# Side-chain recognition between a minibinder and a SnoaL-like protein

The starting design was a helical minibinder of 94 residues, and its target was a SnoaL-like domain-containing protein from Actinomycetota. All structures and binding effects were computed, not measured.

Target sequence: MTEYEKALRPEDITRLFVERSNAGDAAGVAALYEEDAVLAYPPGRRTVGREAIRALWEKVLANAPTFRPETPLPTLISGDLALTSTPPSDGAGARAQVARRQPDGSWLRVLDQPEFVTPTD

Starting binder sequence: QFIALADLPKGSPEYRRLKAKQKKARKQMVAIDAELEALLAQAEANPGSKELKAAIRAKMREHRRVIRDAIYYMDLDNPADKKSVRLQLKIRNL

Co-folded model of the target and the binder:
């Protein structure tokens, strides 16, 4: 079995997501999510569950450009829940994720909104 | 309201309406994506153009509206949708 680096802080998930995506490791990306996590991707859809997220990301990574590292905003933490986010930039919408502290002290994503879209006025 | 075609009985009025909306939305996205590709090529040739960046942003807003208004959901097994996702990822790196 592959031993994945655990996210010791919620924002480590953001770094690991980019690293594993660029390594072509869809299973490693999915390992950043709880078994029942919800990912609001691809656009217009929800992908529910770690295995579905793995399968989705395998398809995405087959044709994706290299992902850039992201600098997240300061993490908000309350108990075992954290909100991580990435600010909007150059016409791209903000990202936000809810992570949950696991029994071993590491963090996994529960909810992932990879891009907020602005309503057209 | 995320409604998948797989959740509807084939041949139902709702299935037919959603399938027609998805076909129309995909056709609109293909046209928008062709314009985005042309704009990206121009932006590559003219780095730093504020006008080209604004045009790309406007076209991306149009793309997002098509998804929302048509209750469209992308299917990565469909070649046009896969191409559209790849293009959106490229634009985010821009």
């Amino acid at each position: 079995m592959t031993e994945y680096e655990k996210a010791l802080r919620p924002e480590d998930i953001t770094r690991l997501f980019v690293e594993r995506s660029n390594a072509g490791d869809a299973a490693g990306v999915a390992a950043l999510y709880e078994e029942d996590a919800v990912l609001a991707y691809p656009p217009g859809r929800r992908t529910v569950g770690r295995e579905a997220i793995r399968a989705l990301w395998e398809k995405v990574l087959a044709n994706a450009p290299t992902f850039r590292p992201e600098t997240p905003l300061p993490t908000l933490i309350s108990g075992d829940l954290a909100l991580t986010s990435t600010p909007p930039s150059d016409g791209a919408g903000a990202r936000a994720q809810v992570a949950r502290r696991q029994p071993d002290g590491s963090w996994l994503r529960v909810l992932d909104q990879p891009e907020f879209v602005t309503p057209t006025d | 309201q995320f409604i998948a075609l797989a959740d509807l009985p084939k041949g139902s009025p709702e299935y037919r309406r959603l399938k027609a909306k998805q076909k129309k939305a995909r056709k609109q996205m293909v046209a928008i994506d062709a314009e985005l590709e042309a704009l990206l090529a121009q932006a590559e040739a003219n780095p730093g153009s504020k006008e080209l960046k604004a045009a790309i942003r406007a076209k991306m807003r149009e793309h997002r509206r098509v998804i929302r208004d048509a209750i469209y959901y992308m299917d990565l097994d469909n070649p046009a949708d896969k191409k559209s996702v790849r293009l959106q990822l490229k634009i985010r790196n821009l």

The binder lay mainly against target loops. On its second helix, R57 met target D90, and R64 formed a salt bridge with target E115. In the following loop, Y73 and M74 rested along target P42, P43 and R45, while L76 and D77 reached a target helix at L56 and K59. The third helix set V85 against target Y41, L89 against target P65 and F67, and R92 beside target E115.

Each trial made one binder edit in the best design so far, called the parent sequence.

1. M74P replaced a loop methionine that lay against target P42 and P43 and hydrogen-bonded through its backbone to target R45. The variant showed reduced predicted binding and was dropped. It could not be placed reliably on the target. Proline shortens the side chain, removes the amide hydrogen and restricts the backbone, any of which may have disturbed the loop's fit.

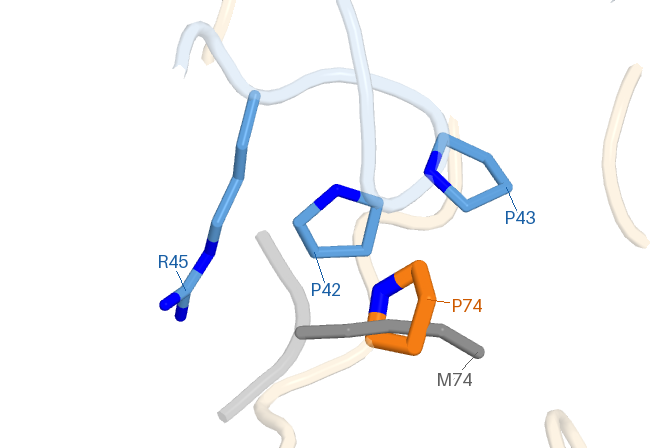
M74P with target P42, P43 and R45, showing the old side chain in gray, the new one in orange and target residues in blue. Only one of the repeated predictions is pictured each time, with dashes for its possible hydrogen bonds; the description keeps to bonds found in a majority of the models.

2. L89V shortened a third-helix leucine that rested on target P65 and F67. The mutant was classified as affinity-reducing in the prediction and was set aside. No dependable binding geometry emerged. Valine remains nonpolar, but its shorter reach and lower helix propensity probably suited this site less well.

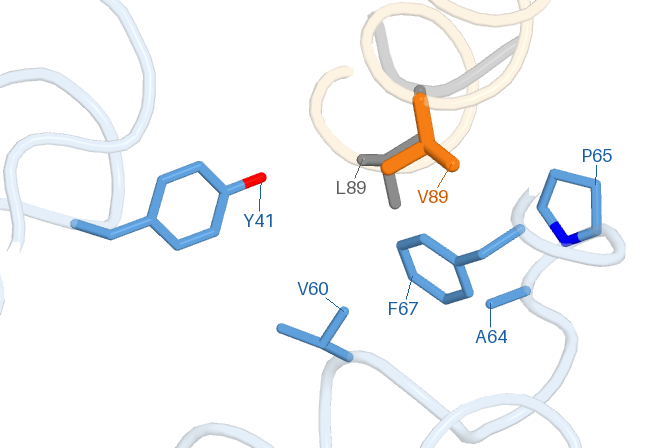
L89V with target Y41, V60, A64, P65 and F67.

3. Y73Q exchanged a loop tyrosine that leaned on target R45 for glutamine. The binder bearing it was predicted to outperform the parent sequence by a wide margin and took its place. Q73 fitted against target G44 and R45 and hydrogen-bonded to the G44 backbone, while binder N93 gained contact with target R68. Glycine leaves its main chain accessible, which plausibly favored a slender, flexible amide over a ring.

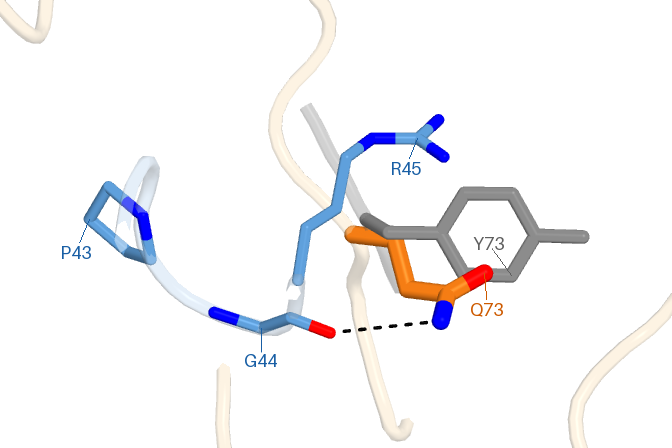
Y73Q with target P43, G44 and R45.

4. I91L altered a third-helix residue that only grazed target D90 and G91. The modelled interface was about as stable as before, and I91 stayed. Leucine made no persistent target contact, suggesting that the position was peripheral.

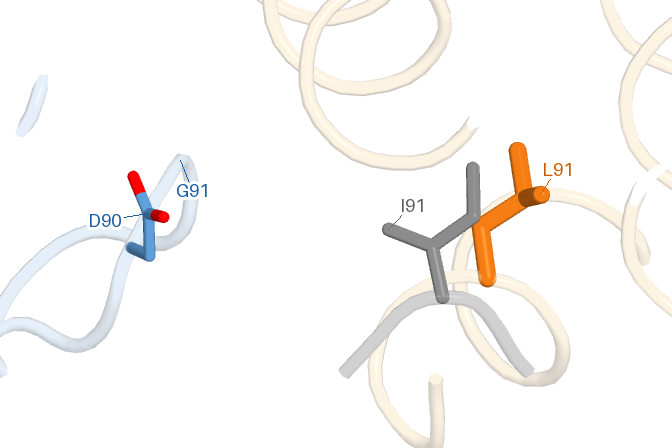
I91L with target D90 and G91.

5. R86I removed a third-helix arginine that touched target N63 and hydrogen-bonded to its backbone. With this edit, the predicted hold on the target tightened, and it was carried forward. I86 kept the contact without the bond. Binder L76 reached target V60, binder K82 bonded to the target K59 backbone, and binder N93 shifted its packing from target R68 to P65, although Q73 lost its bond to target G44. The gain may have reflected this broader resettling.

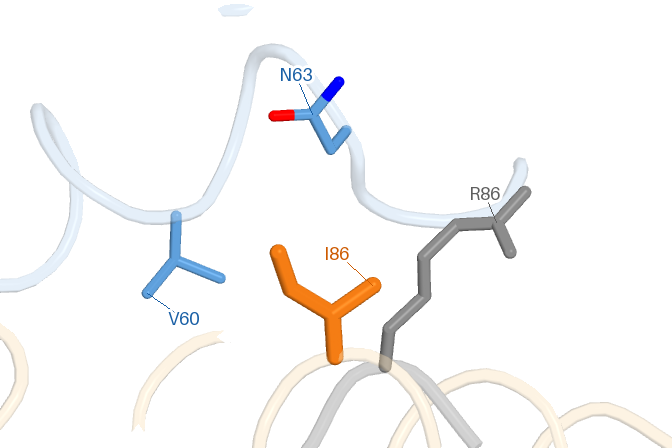
R86I with target V60 and N63.

6. D77R reversed the charge of a loop aspartate that formed a salt bridge with target K59. The variant showed poorer computed binding, so D77 remained. Arginine scarcely reached the lysine, and binder L76 left target P42, though Q73 recovered its bond to target G44. Trading an attractive pair for like charges was the likely cost.

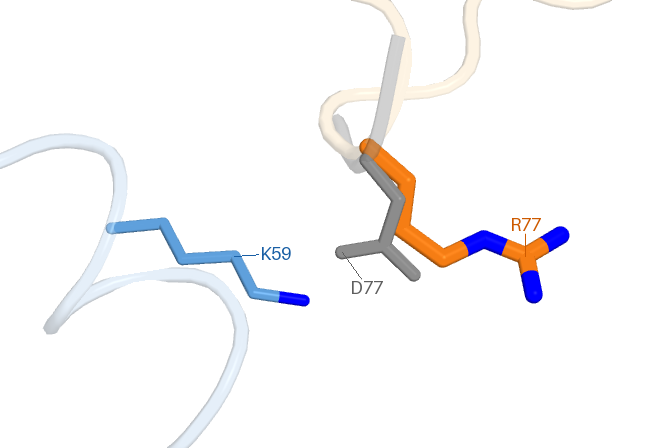
D77R with target K59.

7. D75W put tryptophan in place of a loop aspartate that had only marginal contact with target R45. The variant showed greatly reduced predicted binding and was discarded. Its position on the target was uncertain. So slight an original contact did not explain the loss; the ring may have crowded the site, or aspartate may have supported the loop's shape.

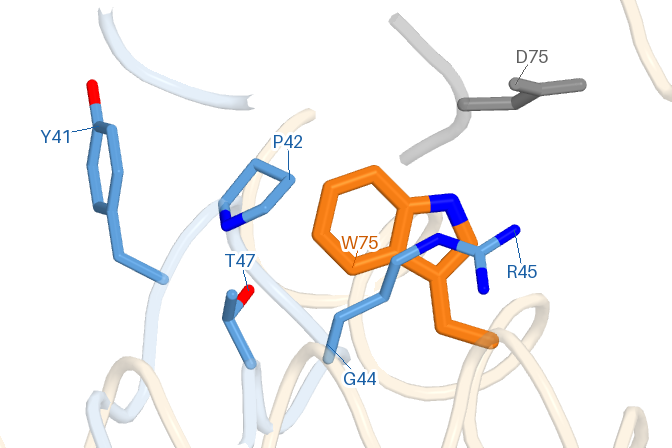
D75W, laid onto the parent sequence's pose, with target Y41, P42, G44, R45 and T47.

8. K82E reversed the charge of a third-helix lysine that hydrogen-bonded to the backbone of target K59. The prediction classed the mutant as affinity-neutral, and it was not adopted. E82 merely brushed target K59 and N63. Binder L76 and N93 lost their packing on target V60 and P65, respectively, while the binder L94 backbone bonded to target R68. The lysine's bond appeared dispensable or replaceable.

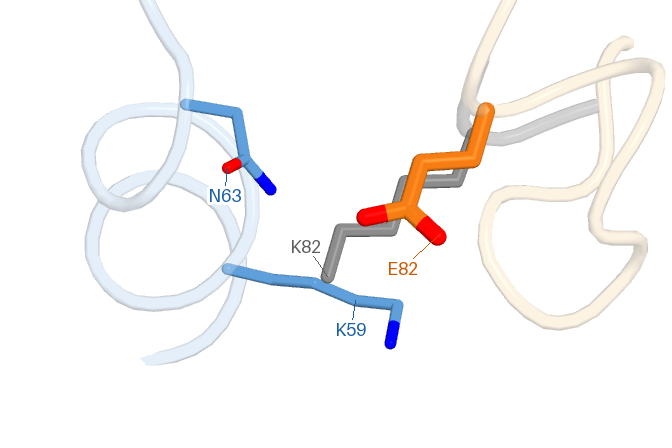
K82E with target K59 and N63.

9. N93Q lengthened an amide near the end of the third helix that touched target P65 and bonded to the backbones of target T66 and R68. The resulting binder outperformed the parent sequence in predicted binding and succeeded it. Q93 gave up target T66 but lay across P65 and F67, bonding to target R68 through both its side chain and its backbone. Binder Q73 also regained its bond to target G44. The extra methylene probably let packing and hydrogen bonding combine more comfortably.

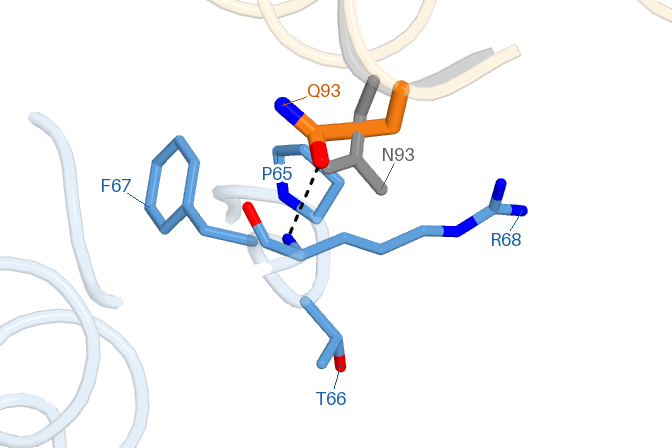
N93Q with target P65, T66, F67 and R68.

10. Q93D replaced that glutamine, with its contacts to target P65, F67 and R68, by a shorter acid. The interface was predicted to be less stable, and Q93 was retained. D93 touched only target F67, and binder R92 lost a salt bridge with target E70. Aspartate lacks glutamine's reach and its side-chain hydrogen-bond donor, and both may have mattered.

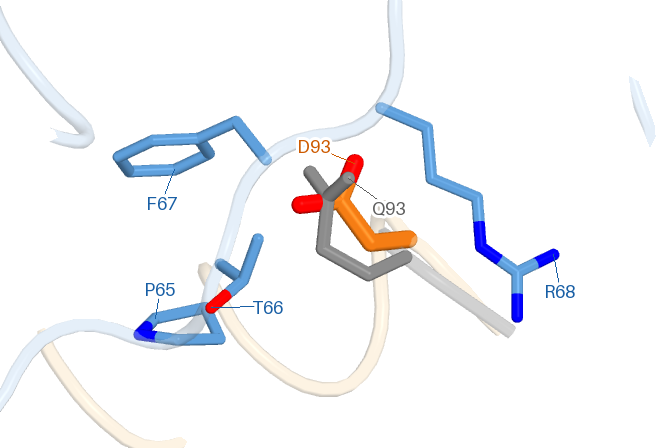
Q93D with target P65, T66, F67 and R68.

11. D75G removed the loop side chain that skimmed target R45. The computed hold on the target loosened sharply, and the edit was rejected. No reliable bound arrangement was found. Since glycine and tryptophan were both costly, crowding alone could not explain this position. A role for aspartate in organizing the binder loop would fit both results, although the contacts did not establish one.

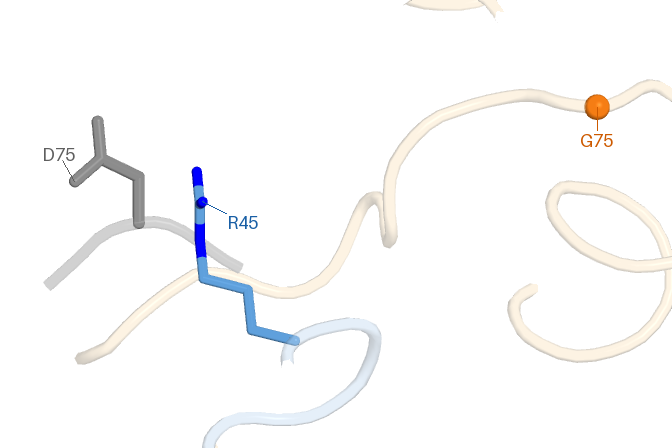
D75G, laid onto the parent sequence's pose, with target R45.

12. R57Y replaced a second-helix arginine that lay on target D90 and G91 and paired with the charge of D90. The variant showed essentially unchanged predicted binding and was not kept. Y57 covered target D90, G91 and A92, while binder K53 took over the salt bridge. Binder R64 lost its bond to target G91, and binder R92 traded target E70 for a bond to target R68. Gains and losses apparently balanced.

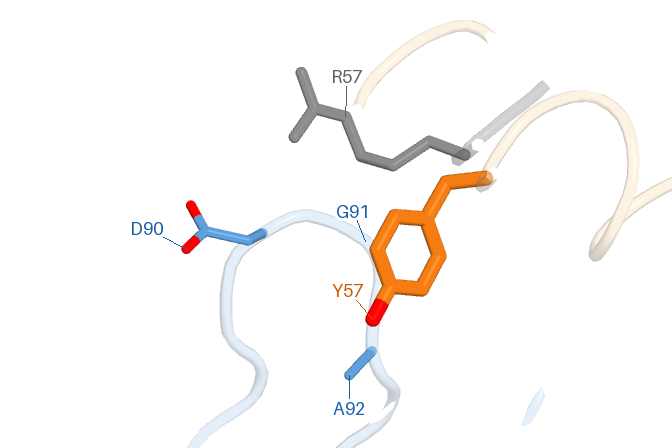
R57Y with target D90, G91 and A92.

13. L76P substituted a loop leucine nestled against target P42, L56 and V60. Modelled binding was about the same, and L76 stayed. Proline met target P42, L56 and K59. Neighboring binder residues gained contacts, while R64 lost its bonds to target G91 and E115. Unlike position 74, this site seemed to accommodate proline, perhaps because much of the nonpolar packing survived.

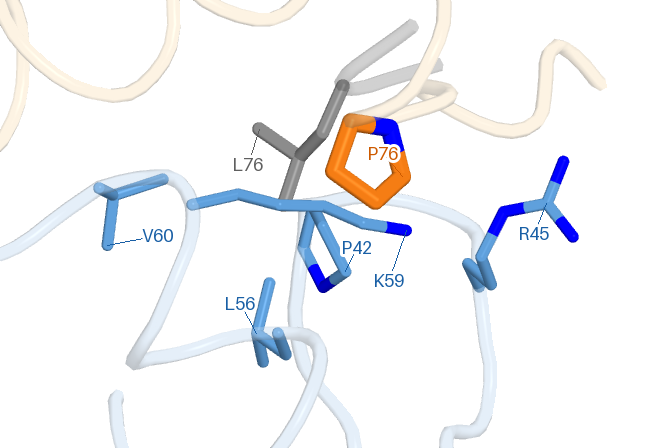
L76P with target P42, R45, L56, K59 and V60.

14. V85F enlarged a third-helix valine that touched target Y41. The mutant was classified as neutral for predicted affinity, leaving the parent sequence in place. The ring reached target P42, P43 and V60 as well as Y41, but binder L76 lost target V60 and binder R64 lost its bond to target G91. The added bulk may have redistributed packing more than improved it.

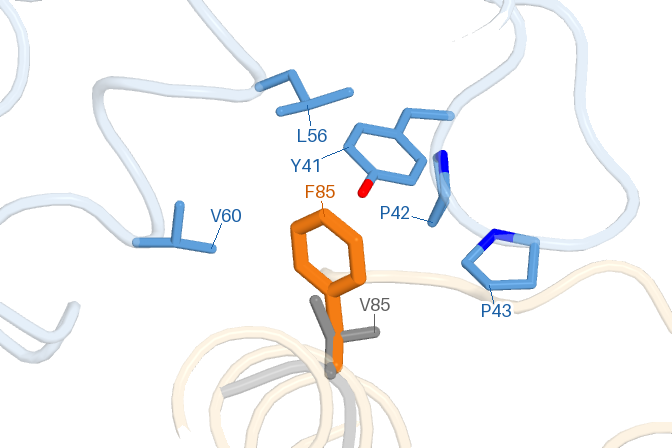
V85F with target Y41, P42, P43, L56 and V60.

15. D77Q neutralized the aspartate paired with target K59. The binder bearing it was predicted to underperform the parent sequence and was dropped. Q77 hardly touched the lysine, binder K82 lost its bond there, and binder L76 shifted from target P42 and V60 to K59. Together with D77R, this suggested that the negative charge itself was useful.

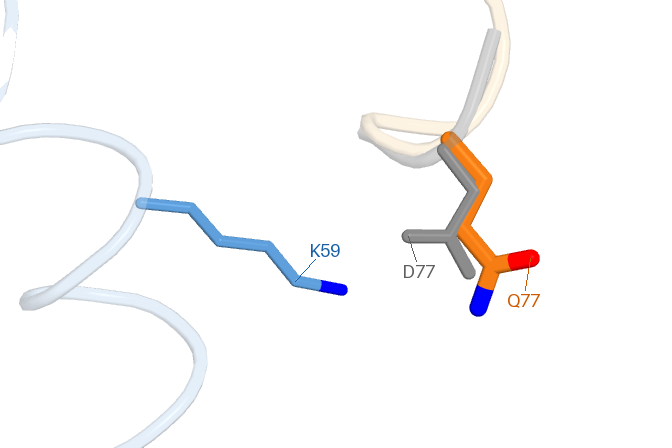
D77Q with target K59.

16. L89T introduced a small polar residue where leucine met target P65 and F67. The modelled interface was much less stable, and L89 remained. Threonine kept both contacts and added a hydrogen bond to target Y41. That bond probably could not repay the loss of nonpolar bulk and the cost of taking a hydroxyl out of water.

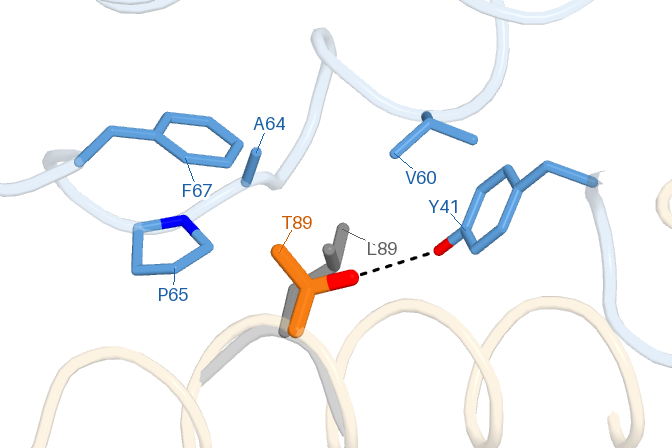
L89T with target Y41, V60, A64, P65 and F67.

17. L89E placed an acid at the same leucine site against target P65 and F67. The predicted hold loosened, and the edit was not retained. Glutamate also preserved both contacts and bonded to target Y41, but its charge was probably costly to shelter there. Taken together, valine, threonine and glutamate implied a need for both leucine's reach and its nonpolar character.

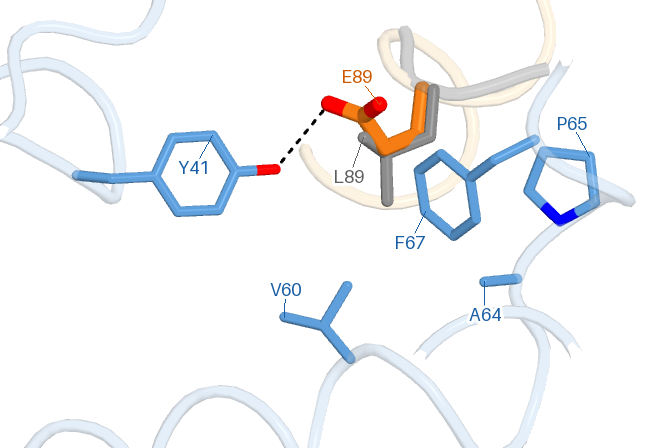
L89E with target Y41, V60, A64, P65 and F67.

18. Q73D changed the glutamine that lay along target G44 and R45 and bonded to the G44 backbone. The variant showed poorer predicted binding and was set aside. D73 formed a salt bridge with target R45 but gave up glutamine's contacts. Binder R64 also lost its bond to target G91, and binder L76 left target P42. Charge pairing apparently did not make up for the lost fit.

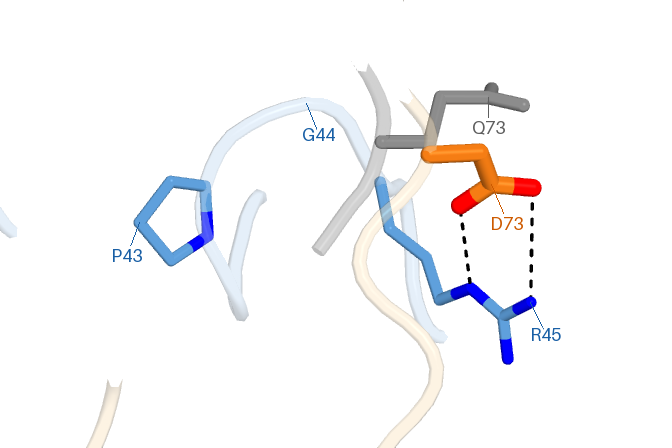
Q73D with target P43, G44 and R45.

19. Q73Y restored the starting tyrosine in place of the glutamine at target G44 and R45. The variant showed reduced computed binding, so Q73 stayed. Tyrosine touched both target residues but made no bond to the G44 backbone, supporting the inference that a well-placed amide gave glutamine its advantage.

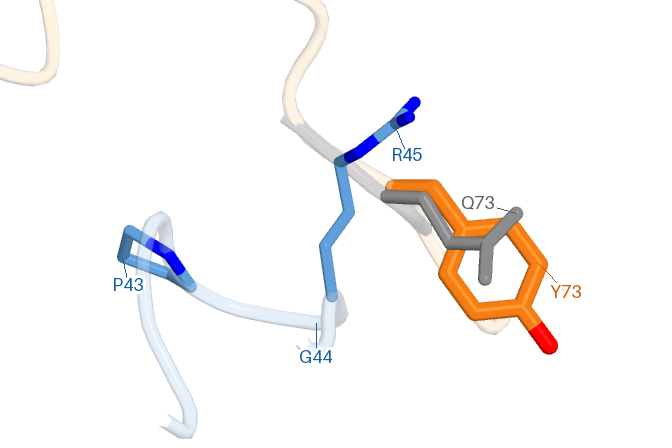
Q73Y with target P43, G44 and R45.

The best design overall was Y73Q/R86I/N93Q, reached in trial 9. It was predicted to bind far better than the starting design, and its interface was modelled with confidence.

Final binder sequence: QFIALADLPKGSPEYRRLKAKQKKARKQMVAIDAELEALLAQAEANPGSKELKAAIRAKMREHRRVIRDAIYQMDLDNPADKKSVILQLKIRQL

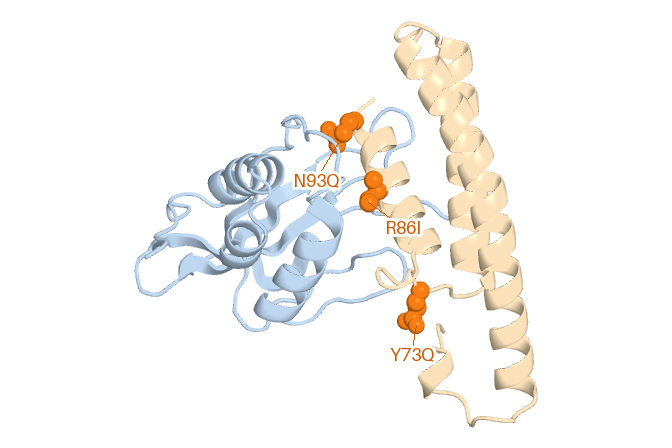
The final complex, with the target in pale blue, the binder in pale orange and the Y73Q/R86I/N93Q side chains as orange spheres.

Against this target, the predictions favored nonpolar packing combined with hydrogen bonds to loop backbone. In the binder loop, they preferred glutamine at 73 beside target G44, methionine at 74 over target P42 and P43, an acid at 77 opposite target K59, and aspartate at 75 despite its scant contact. On the third helix, they preferred isoleucine to arginine at 86, leucine at 89 against target P65 and F67, and glutamine at 93 reaching the target R68 backbone. Binder R64 and R92 paired with target acids but were never varied, while positions 57, 76, 82, 85 and 91 each tolerated the one substitute tried.

The changes to avoid, by these predictions, were proline at 74, glycine or tryptophan at 75, loss of the negative charge at 77, a smaller or polar residue at 89, tyrosine at 73, and aspartate at 73 or 93. An added hydrogen bond or salt bridge was not favored when it displaced a side chain that already fitted.